Mutations in a nanobody directed against a Hyphomicrobium copper-binding protein

The target was a plastocyanin/azurin family copper-binding protein from Hyphomicrobium.

Target sequence: MPKIKLSVVLVGLLQFALTAPTSAGEIARVTINQLAFSPSDIEAKVGDTVEWINGDFIDHTATAKTGEWDVTIVAGHSAQLRLTRAGSFSYFCRVHPNMTGTINVVAN

Starting nanobody, numbered sequentially along the chain: QVQLQESGGGLVQAGGSLRLSCAASGRIYSIDDMAWFRQTPGKEREFVAAIFLLSGTTLYADSVKGRLTISRGNAKNTVSLQMNVLKPDDTAVYYCAAQVTEDGRFKRYWGQGTQVTVSS

This is the structural model for those sequences.
Amino acid sequence: MPKIKLSVVLVGLLQFALTAPTSAGEIARVTINQLAFSPSDIEAKVGDTVEWINGDFIDHTATAKTGEWDVTIVAGHSAQLRLTRAGSFSYFCRVHPNMTGTINVVAN
Amino acid sequence: QVQLQESGGGLVQAGGSLRLSCAASGRIYSIDDMAWFRQTPGKEREFVAAIFLLSGTTLYADSVKGRLTISRGNAKNTVSLQMNVLKPDDTAVYYCAAQVTEDGRFKRYWGQGTQVTVSS
Repeated sequence: MPKIKLSVVLVGLLQFALTAPTSAGEIARVTINQLAFSPSDIEAKVGDTVEWINGDFIDHTATAKTGEWDVTIVAGHSAQLRLTRAGSFSYFCRVHPNMTGTINVVAN
Repeated sequence: QVQLQESGGGLVQAGGSLRLSCAASGRIYSIDDMAWFRQTPGKEREFVAAIFLLSGTTLYADSVKGRLTISRGNAKNTVSLQMNVLKPDDTAVYYCAAQVTEDGRFKRYWGQGTQVTVSS
């Protein structure tokens, strides 16, 4: 229960910031820092875009384990992927296989 | 703002050693990571080594593993690059870099560079 409140309220609706229903074409952001994807697990809808922002000094990839996509994110830059199919996609960095994440894409 | 000052560059014979140092000043408590890059004329800057200041985790380019070592210095937000068994191919301007994370954004700062020349 919280009284969390709403004073924030306006914004205390912040609950929505975590799992809010996406409207068509929203951007979900994942940062890369210290050899990790953050957040490592996200939920999105078909039509959304994932943006990886690479804060490390070396290039990384976000590579689906199924091979469906493979995105290079240059050091200090961002890269985007439009999500076109529903499913649960585990991914990793090809250079650092223990750098892992999951995108759970739901249908509209 | 963060300012970075490299030192320790110079001329050295092949097989020799140098120790580079980089000291950060300004808003040094906000620095997450520090790194060394190098650049030769006509080429892009090449990553050499990085250290995550809190954990001490280090990363190296394959071309320098086993010969170059990044470490934290005695002062906060100071790093060194110990360079052993130097080769003519190591000749470059060496740049120190620092990264600050503020409000989910990454900001990078670069030093002016220090020349390392390895003679055969």

All structures and binding effects described here were predicted by computation, not measured in the laboratory.

The first mutant carried R108Y in CDR3, where Arg108 had hydrogen-bonded to the backbone of target Asp56 and rested against Phe57. Introduced into the starting binder, R108Y was a large improvement for predicted binding and became the baseline. Tyr108 hydrogen-bonded to the backbone of target Asn54 and Gly55 and contacted Gly55, Phe57 and Gly76, although binder Gln99 lost its bond to Gly55. A flat ring probably suited this glycine-containing surface better than a flexible, charged chain.

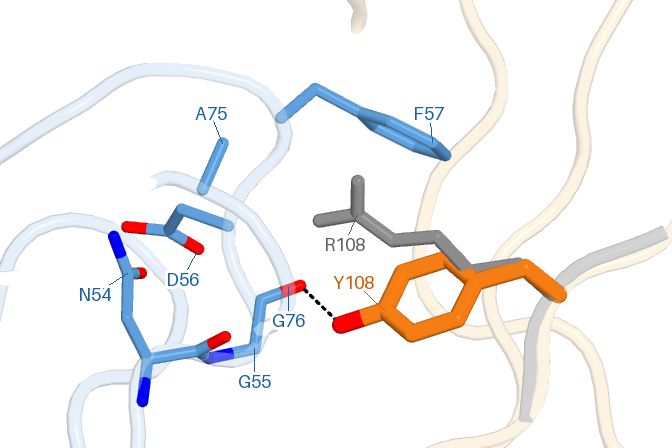
R108Y with target Asn54 to Phe57, Ala75 and Gly76, showing the old side chain in gray, the new one in orange and target residues in blue. These views use one predicted model apiece and draw its polar contacts as dashes; the text follows the consensus of the predictions, so the two can differ.

A35V/L59D changed Ala35 in CDR1, which touched target Phe57, and Leu59 in CDR2, which touched target Leu35 and Ile58. If tested, this mutant would be expected to come out far behind the baseline. No reliable complex was obtained. Either crowding of Phe57 or a charge placed against two hydrophobic side chains could have been responsible.

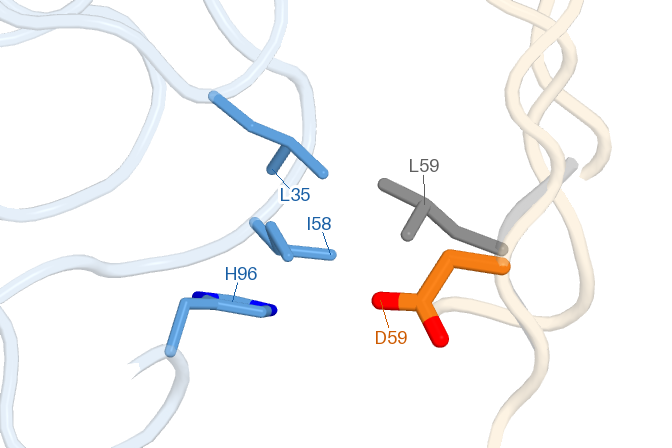
L59D, superimposed on the baseline pose, with target Leu35, Ile58 and His96.

A97I/A98P replaced two CDR3 alanines, of which Ala97 lay against target Phe57 and Ala98 only grazed it. Compared with the baseline, the mutant was predicted to bind much more weakly. Its position on the target was uncertain. Isoleucine may have crowded Phe57, or proline may have distorted the base of the loop.

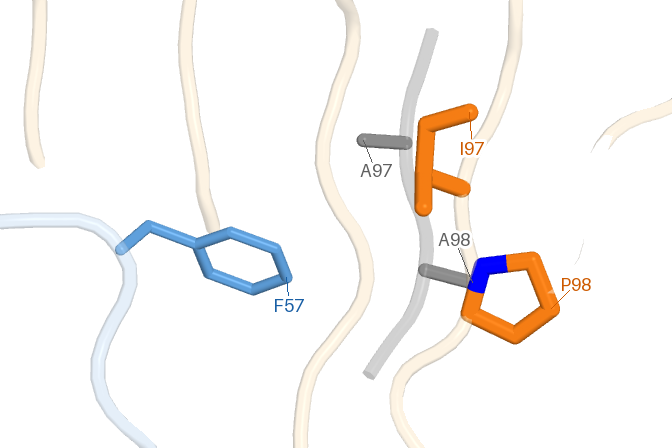
A97I/A98P with target Phe57.

Q99T shortened Gln99 in CDR3, then in contact with target Phe57. In the model, Q99T appeared to leave the binder far worse at binding the target. No dependable pose emerged, so the cause was unclear, although threonine may have lacked the necessary reach.

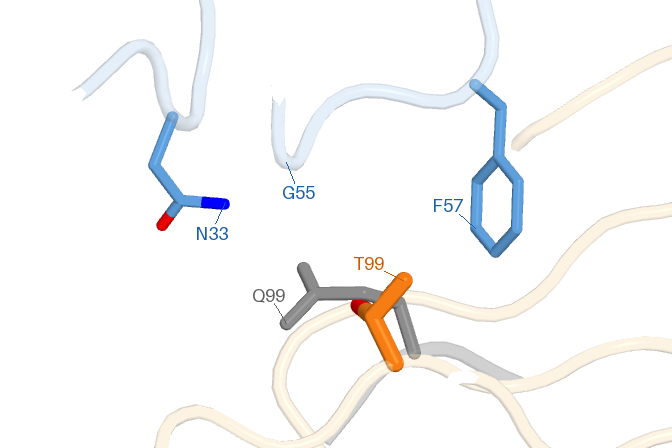
Q99T with target Asn33, Gly55 and Phe57.

Q99E gave the same Phe57-contacting glutamine a negative charge with little change in shape. The mutation was a major setback for predicted binding. Glu99 still touched target Phe57, so contacts did not explain the loss. Length was evidently insufficient, and the neutral amide, which can donate hydrogen bonds, may have mattered.

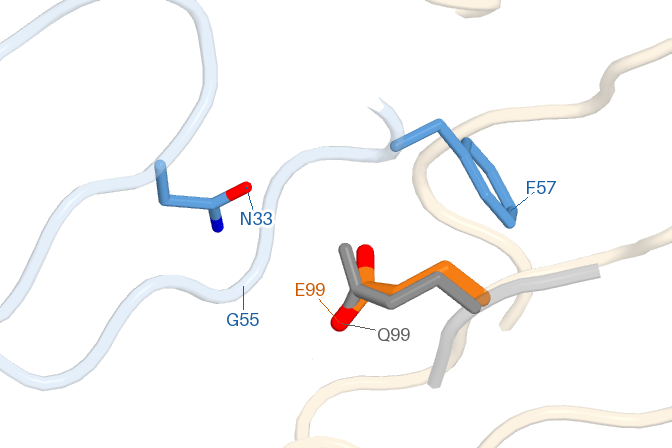
Q99E with target Asn33, Gly55 and Phe57.

F52L/A97Y altered Phe52 in CDR2, which contacted target Gln34, Leu35 and Asp56, together with Ala97 beside target Phe57. The mutant was expected to fall well behind the baseline. It could not be placed reliably on the target. A second enlargement of Ala97 suggested limited room there, but neither mutation was examined alone.

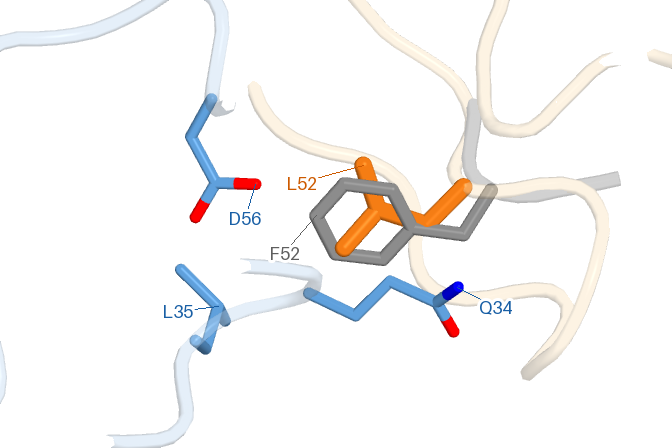
F52L, superimposed on the baseline pose, with target Gln34, Leu35 and Asp56.

A98F enlarged Ala98, which made only glancing contact with target Phe57. Mutant and baseline were predicted to bind about equally, and the baseline was retained. Phe98 remained marginal to the interface, probably because it pointed away. Elsewhere, binder Asp32 and Leu54 gained contacts with target Gln34, while binder Phe47 and Leu59 lost theirs with target Phe57 and Leu35, respectively.

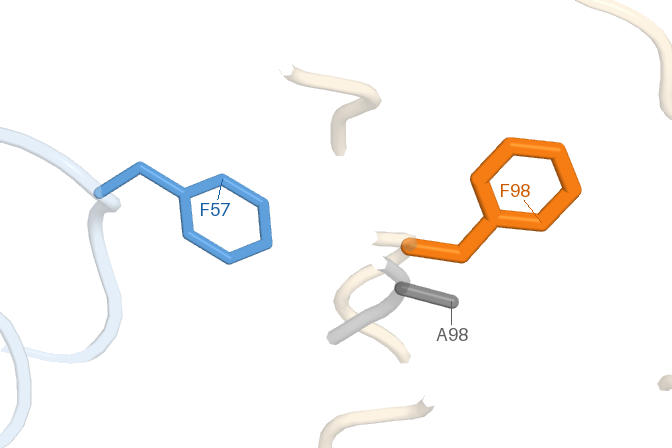
A98F with target Phe57.

D33E lengthened Asp33 in CDR1, which touched target Phe57 and lay near the similarly charged target Asp56. In the model, D33E left the binder better at binding, and it was carried forward. Glu33 remained near Asp56 but hydrogen-bonded to the Phe57 backbone, probably through its extra reach. Binder Gln99 also gained a hydrogen bond to target Asn33, and binder Asp32 came against target Gln34.

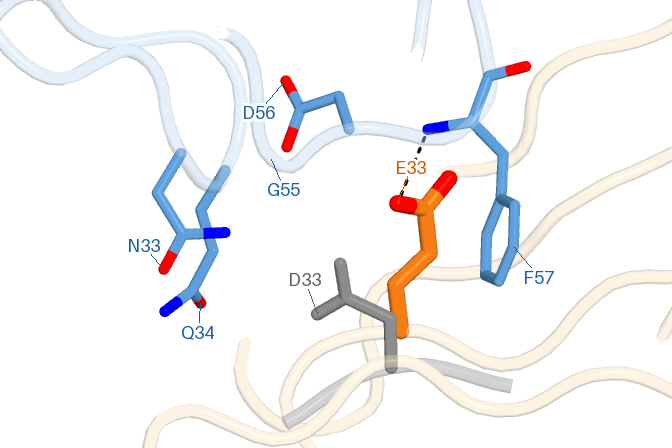
D33E with target Asn33, Gln34 and Gly55 to Phe57.

F52I/T101F replaced Phe52, which lay against target Gln34, Leu35 and Asp56, and Thr101 in CDR3, which scarcely reached target Asn33. The pair improved predicted binding and entered the baseline. Ile52 kept the Gln34 and Leu35 contacts, and Phe101 met target Thr31. Binder Asp32 gained a hydrogen bond to target Asn33, and binder Glu33 moved its backbone bond from target Phe57 to Gln34. Added nonpolar contact or a better seating of CDR1 may have helped, but neither mutation could be credited separately.

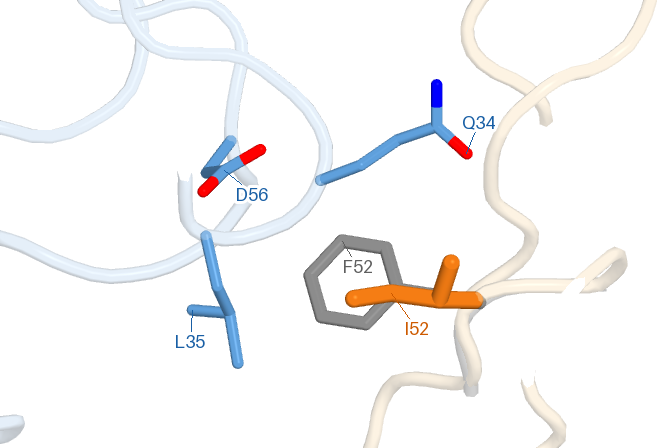
F52I with target Gln34, Leu35 and Asp56.

D32Y removed Asp32 in CDR1, which now hydrogen-bonded to target Asn33 and touched Gln34. If tested, it should, by prediction, come out far behind the baseline. Tyr32 kept the Gln34 contact but lacked the hydrogen bond, and binder Glu33 no longer packed against Gln34. The short carboxylate was probably better placed to accept a bond from the asparagine.

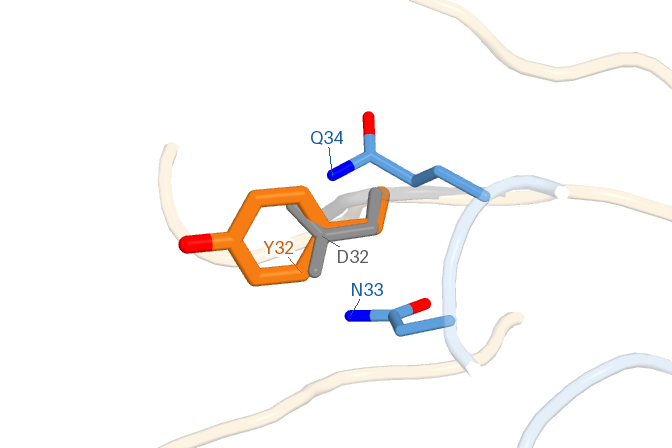
D32Y with target Asn33 and Gln34.

F106Y added a hydroxyl to Phe106 in CDR3, whose ring covered target Thr31, Asn33, Ile53 and Gly55. Relative to the baseline, predicted binding was much weaker. Tyr106 hydrogen-bonded to the backbone of target Ile32 and Ile53 but lost Thr31. The new bonds may not have repaid the cost of burying a hydroxyl and shifting the ring.

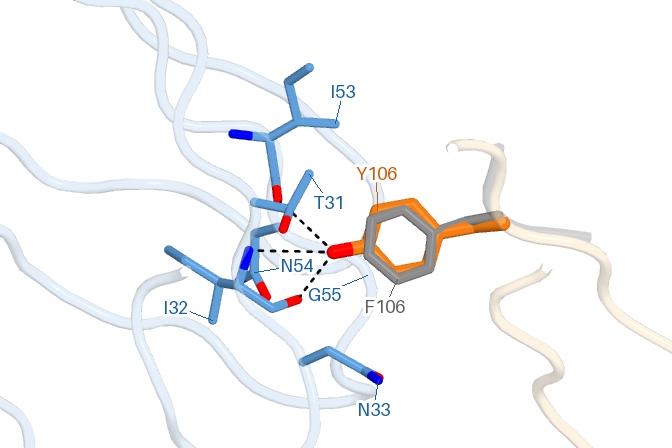
F106Y with target Thr31 to Asn33 and Ile53 to Gly55.

L59I changed the branching of Leu59, which contacted target Leu35 and Ile58. In the model, the binder appeared no better or worse at binding, and the mutation was not kept. Ile59 made the same contacts, suggesting that either aliphatic shape suited this hydrophobic patch.

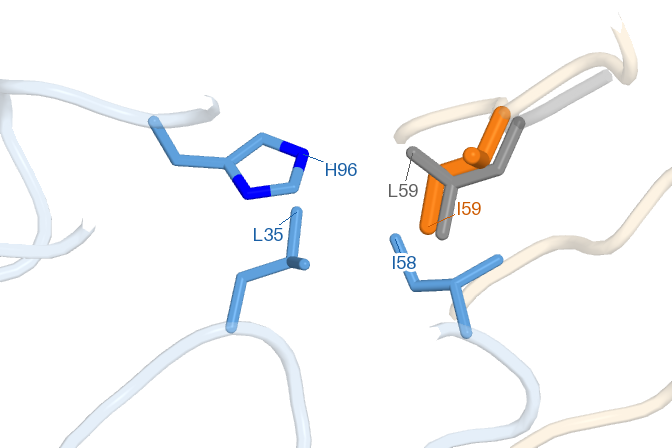
L59I with target Leu35, Ile58 and His96.

A35I enlarged Ala35, next to target Phe57. It was a severe setback for predicted binding. The model found no convincing complex. As may have happened with valine, the branched side chain probably took up space needed by the target's ring.

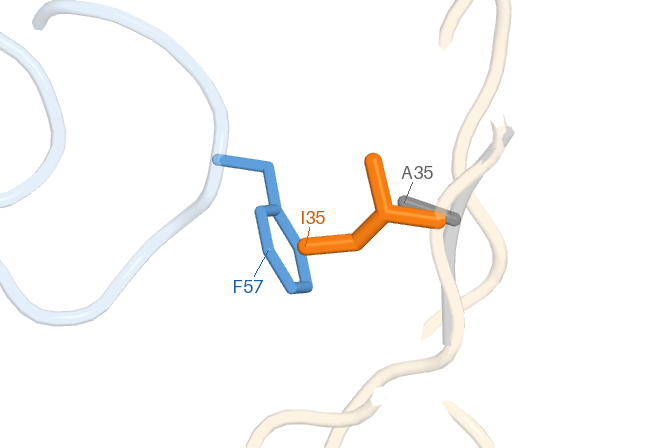
A35I, superimposed on the baseline pose, with target Phe57.

F106V removed the ring that covered target Thr31, Asn33, Ile53 and Gly55. The mutant was expected to trail the baseline by a wide margin. Its binding pose was poorly defined. Valine was probably too small to span this surface, which seemed to need a broad, nonpolar side chain.

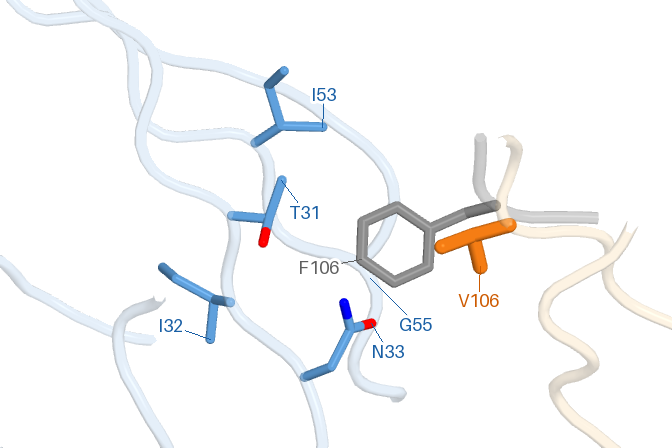
F106V with target Thr31 to Asn33, Ile53 and Gly55.

E33Q/Q99A changed two polar residues. Glu33 hydrogen-bonded to the backbone of target Gln34 and touched Gln34, Asp56 and Phe57, while Gln99 bonded to target Asn33 and again to the Gly55 backbone, besides touching Phe57. The mutant was predicted to bind far more weakly than the baseline. Gln33 replaced charge repulsion with a hydrogen bond to Asp56 but lost Gln34, and Ala99 kept only Phe57. Losing the Gln99 amide was a plausible cause, although the effect of E33Q was not isolated.

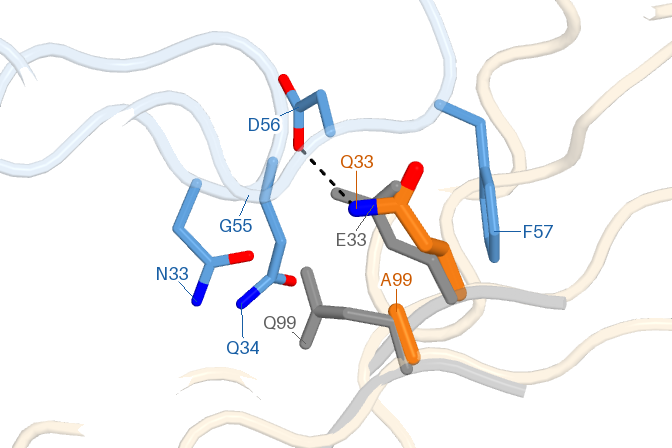
E33Q/Q99A with target Asn33, Gln34 and Gly55 to Phe57.

M34S shortened Met34 in CDR1, which only brushed target Phe57. Modelled binding was essentially unchanged, and the baseline stood. Ser34 was equally peripheral, probably because this side chain faced the nanobody's interior.

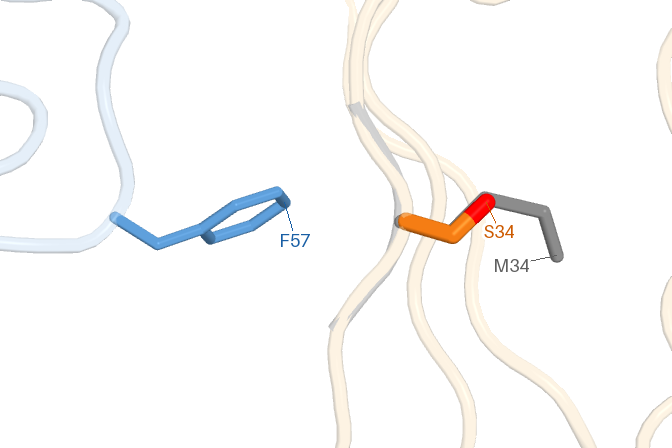
M34S with target Phe57.

D32T/I52F replaced Asp32, which bonded to target Asn33 and touched Gln34, and restored phenylalanine in place of Ile52, which touched target Gln34 and Leu35. Together they were a large setback for predicted binding. Phe52 kept both contacts, but Thr32 hardly reached the target, and the backbone bond made by binder Glu33 returned from target Gln34 to Phe57. Loss of the Asn33 bond echoed D32Y, although the reversion may also have contributed.

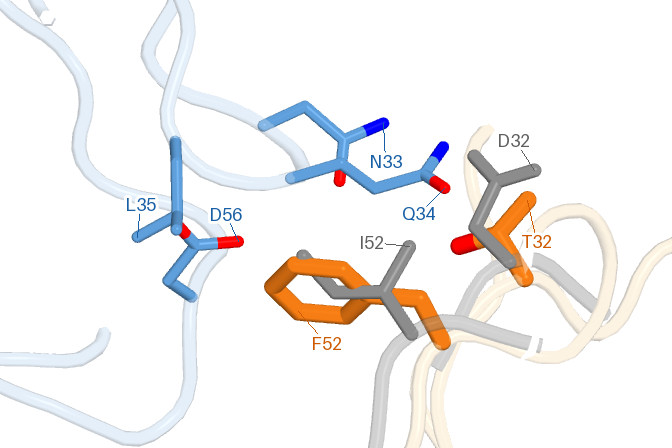
D32T/I52F with target Asn33, Gln34, Leu35 and Asp56.

Q99V replaced Gln99, with its hydrogen bonds to target Asn33 and Gly55 and its contact with Phe57. The mutant was expected to come out far behind the baseline. Val99 retained only the Phe57 contact. Together with the other substitutions here, this suggested that both the length and the amide of glutamine were needed.

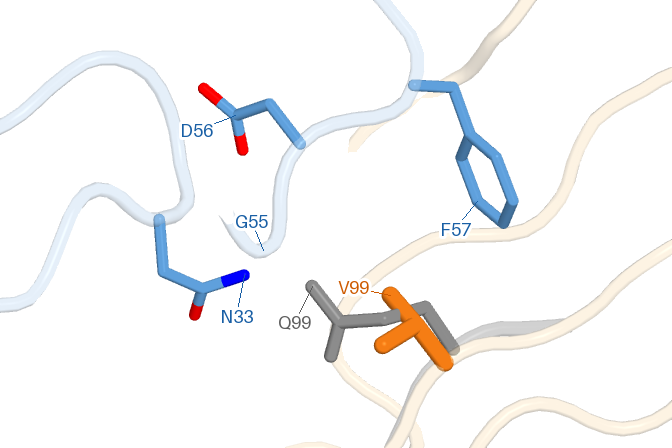
Q99V with target Asn33 and Gly55 to Phe57.

The best design carried D33E/F52I/T101F/R108Y. It had a confidently modelled interface and was predicted to bind far better than the starting nanobody.

Final sequence: QVQLQESGGGLVQAGGSLRLSCAASGRIYSIDEMAWFRQTPGKEREFVAAIILLSGTTLYADSVKGRLTISRGNAKNTVSLQMNVLKPDDTAVYYCAAQVFEDGRFKYYWGQGTQVTVSS

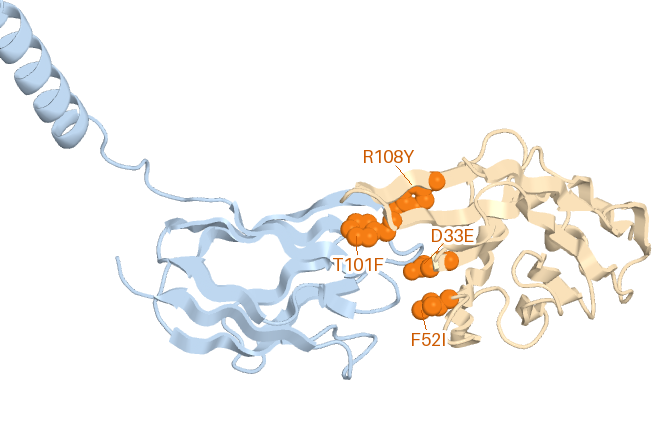
The final complex, with the target in pale blue, the binder in pale orange and the side chains that differ from the start as orange spheres.

Overall, the predictions favored a binder that enclosed target Phe57 without crowding it, using alanines at 35, 50 and 97, framework Phe37 and Phe47, and Tyr108, whose introduction gave the largest gain. They favored Phe106 across target Thr31, Asn33, Ile53 and Gly55, and leucine or isoleucine at binder position 59 against target Leu35 and Ile58. Binder Ile52 and Phe101 were favored as a pair. Target Asn33, Gln34 and Gly55 were best met by the hydrogen-bonding side chains of binder Asp32, Glu33 and Gln99, whereas binder positions 34 and 98 tolerated the changes tried.

The predictions argued against enlarging binder Ala35, replacing Asp32 or Gln99, and shrinking or hydroxylating Phe106. Enlargement of Ala97 and a charge at position 59 were also disfavored, although only in double mutants.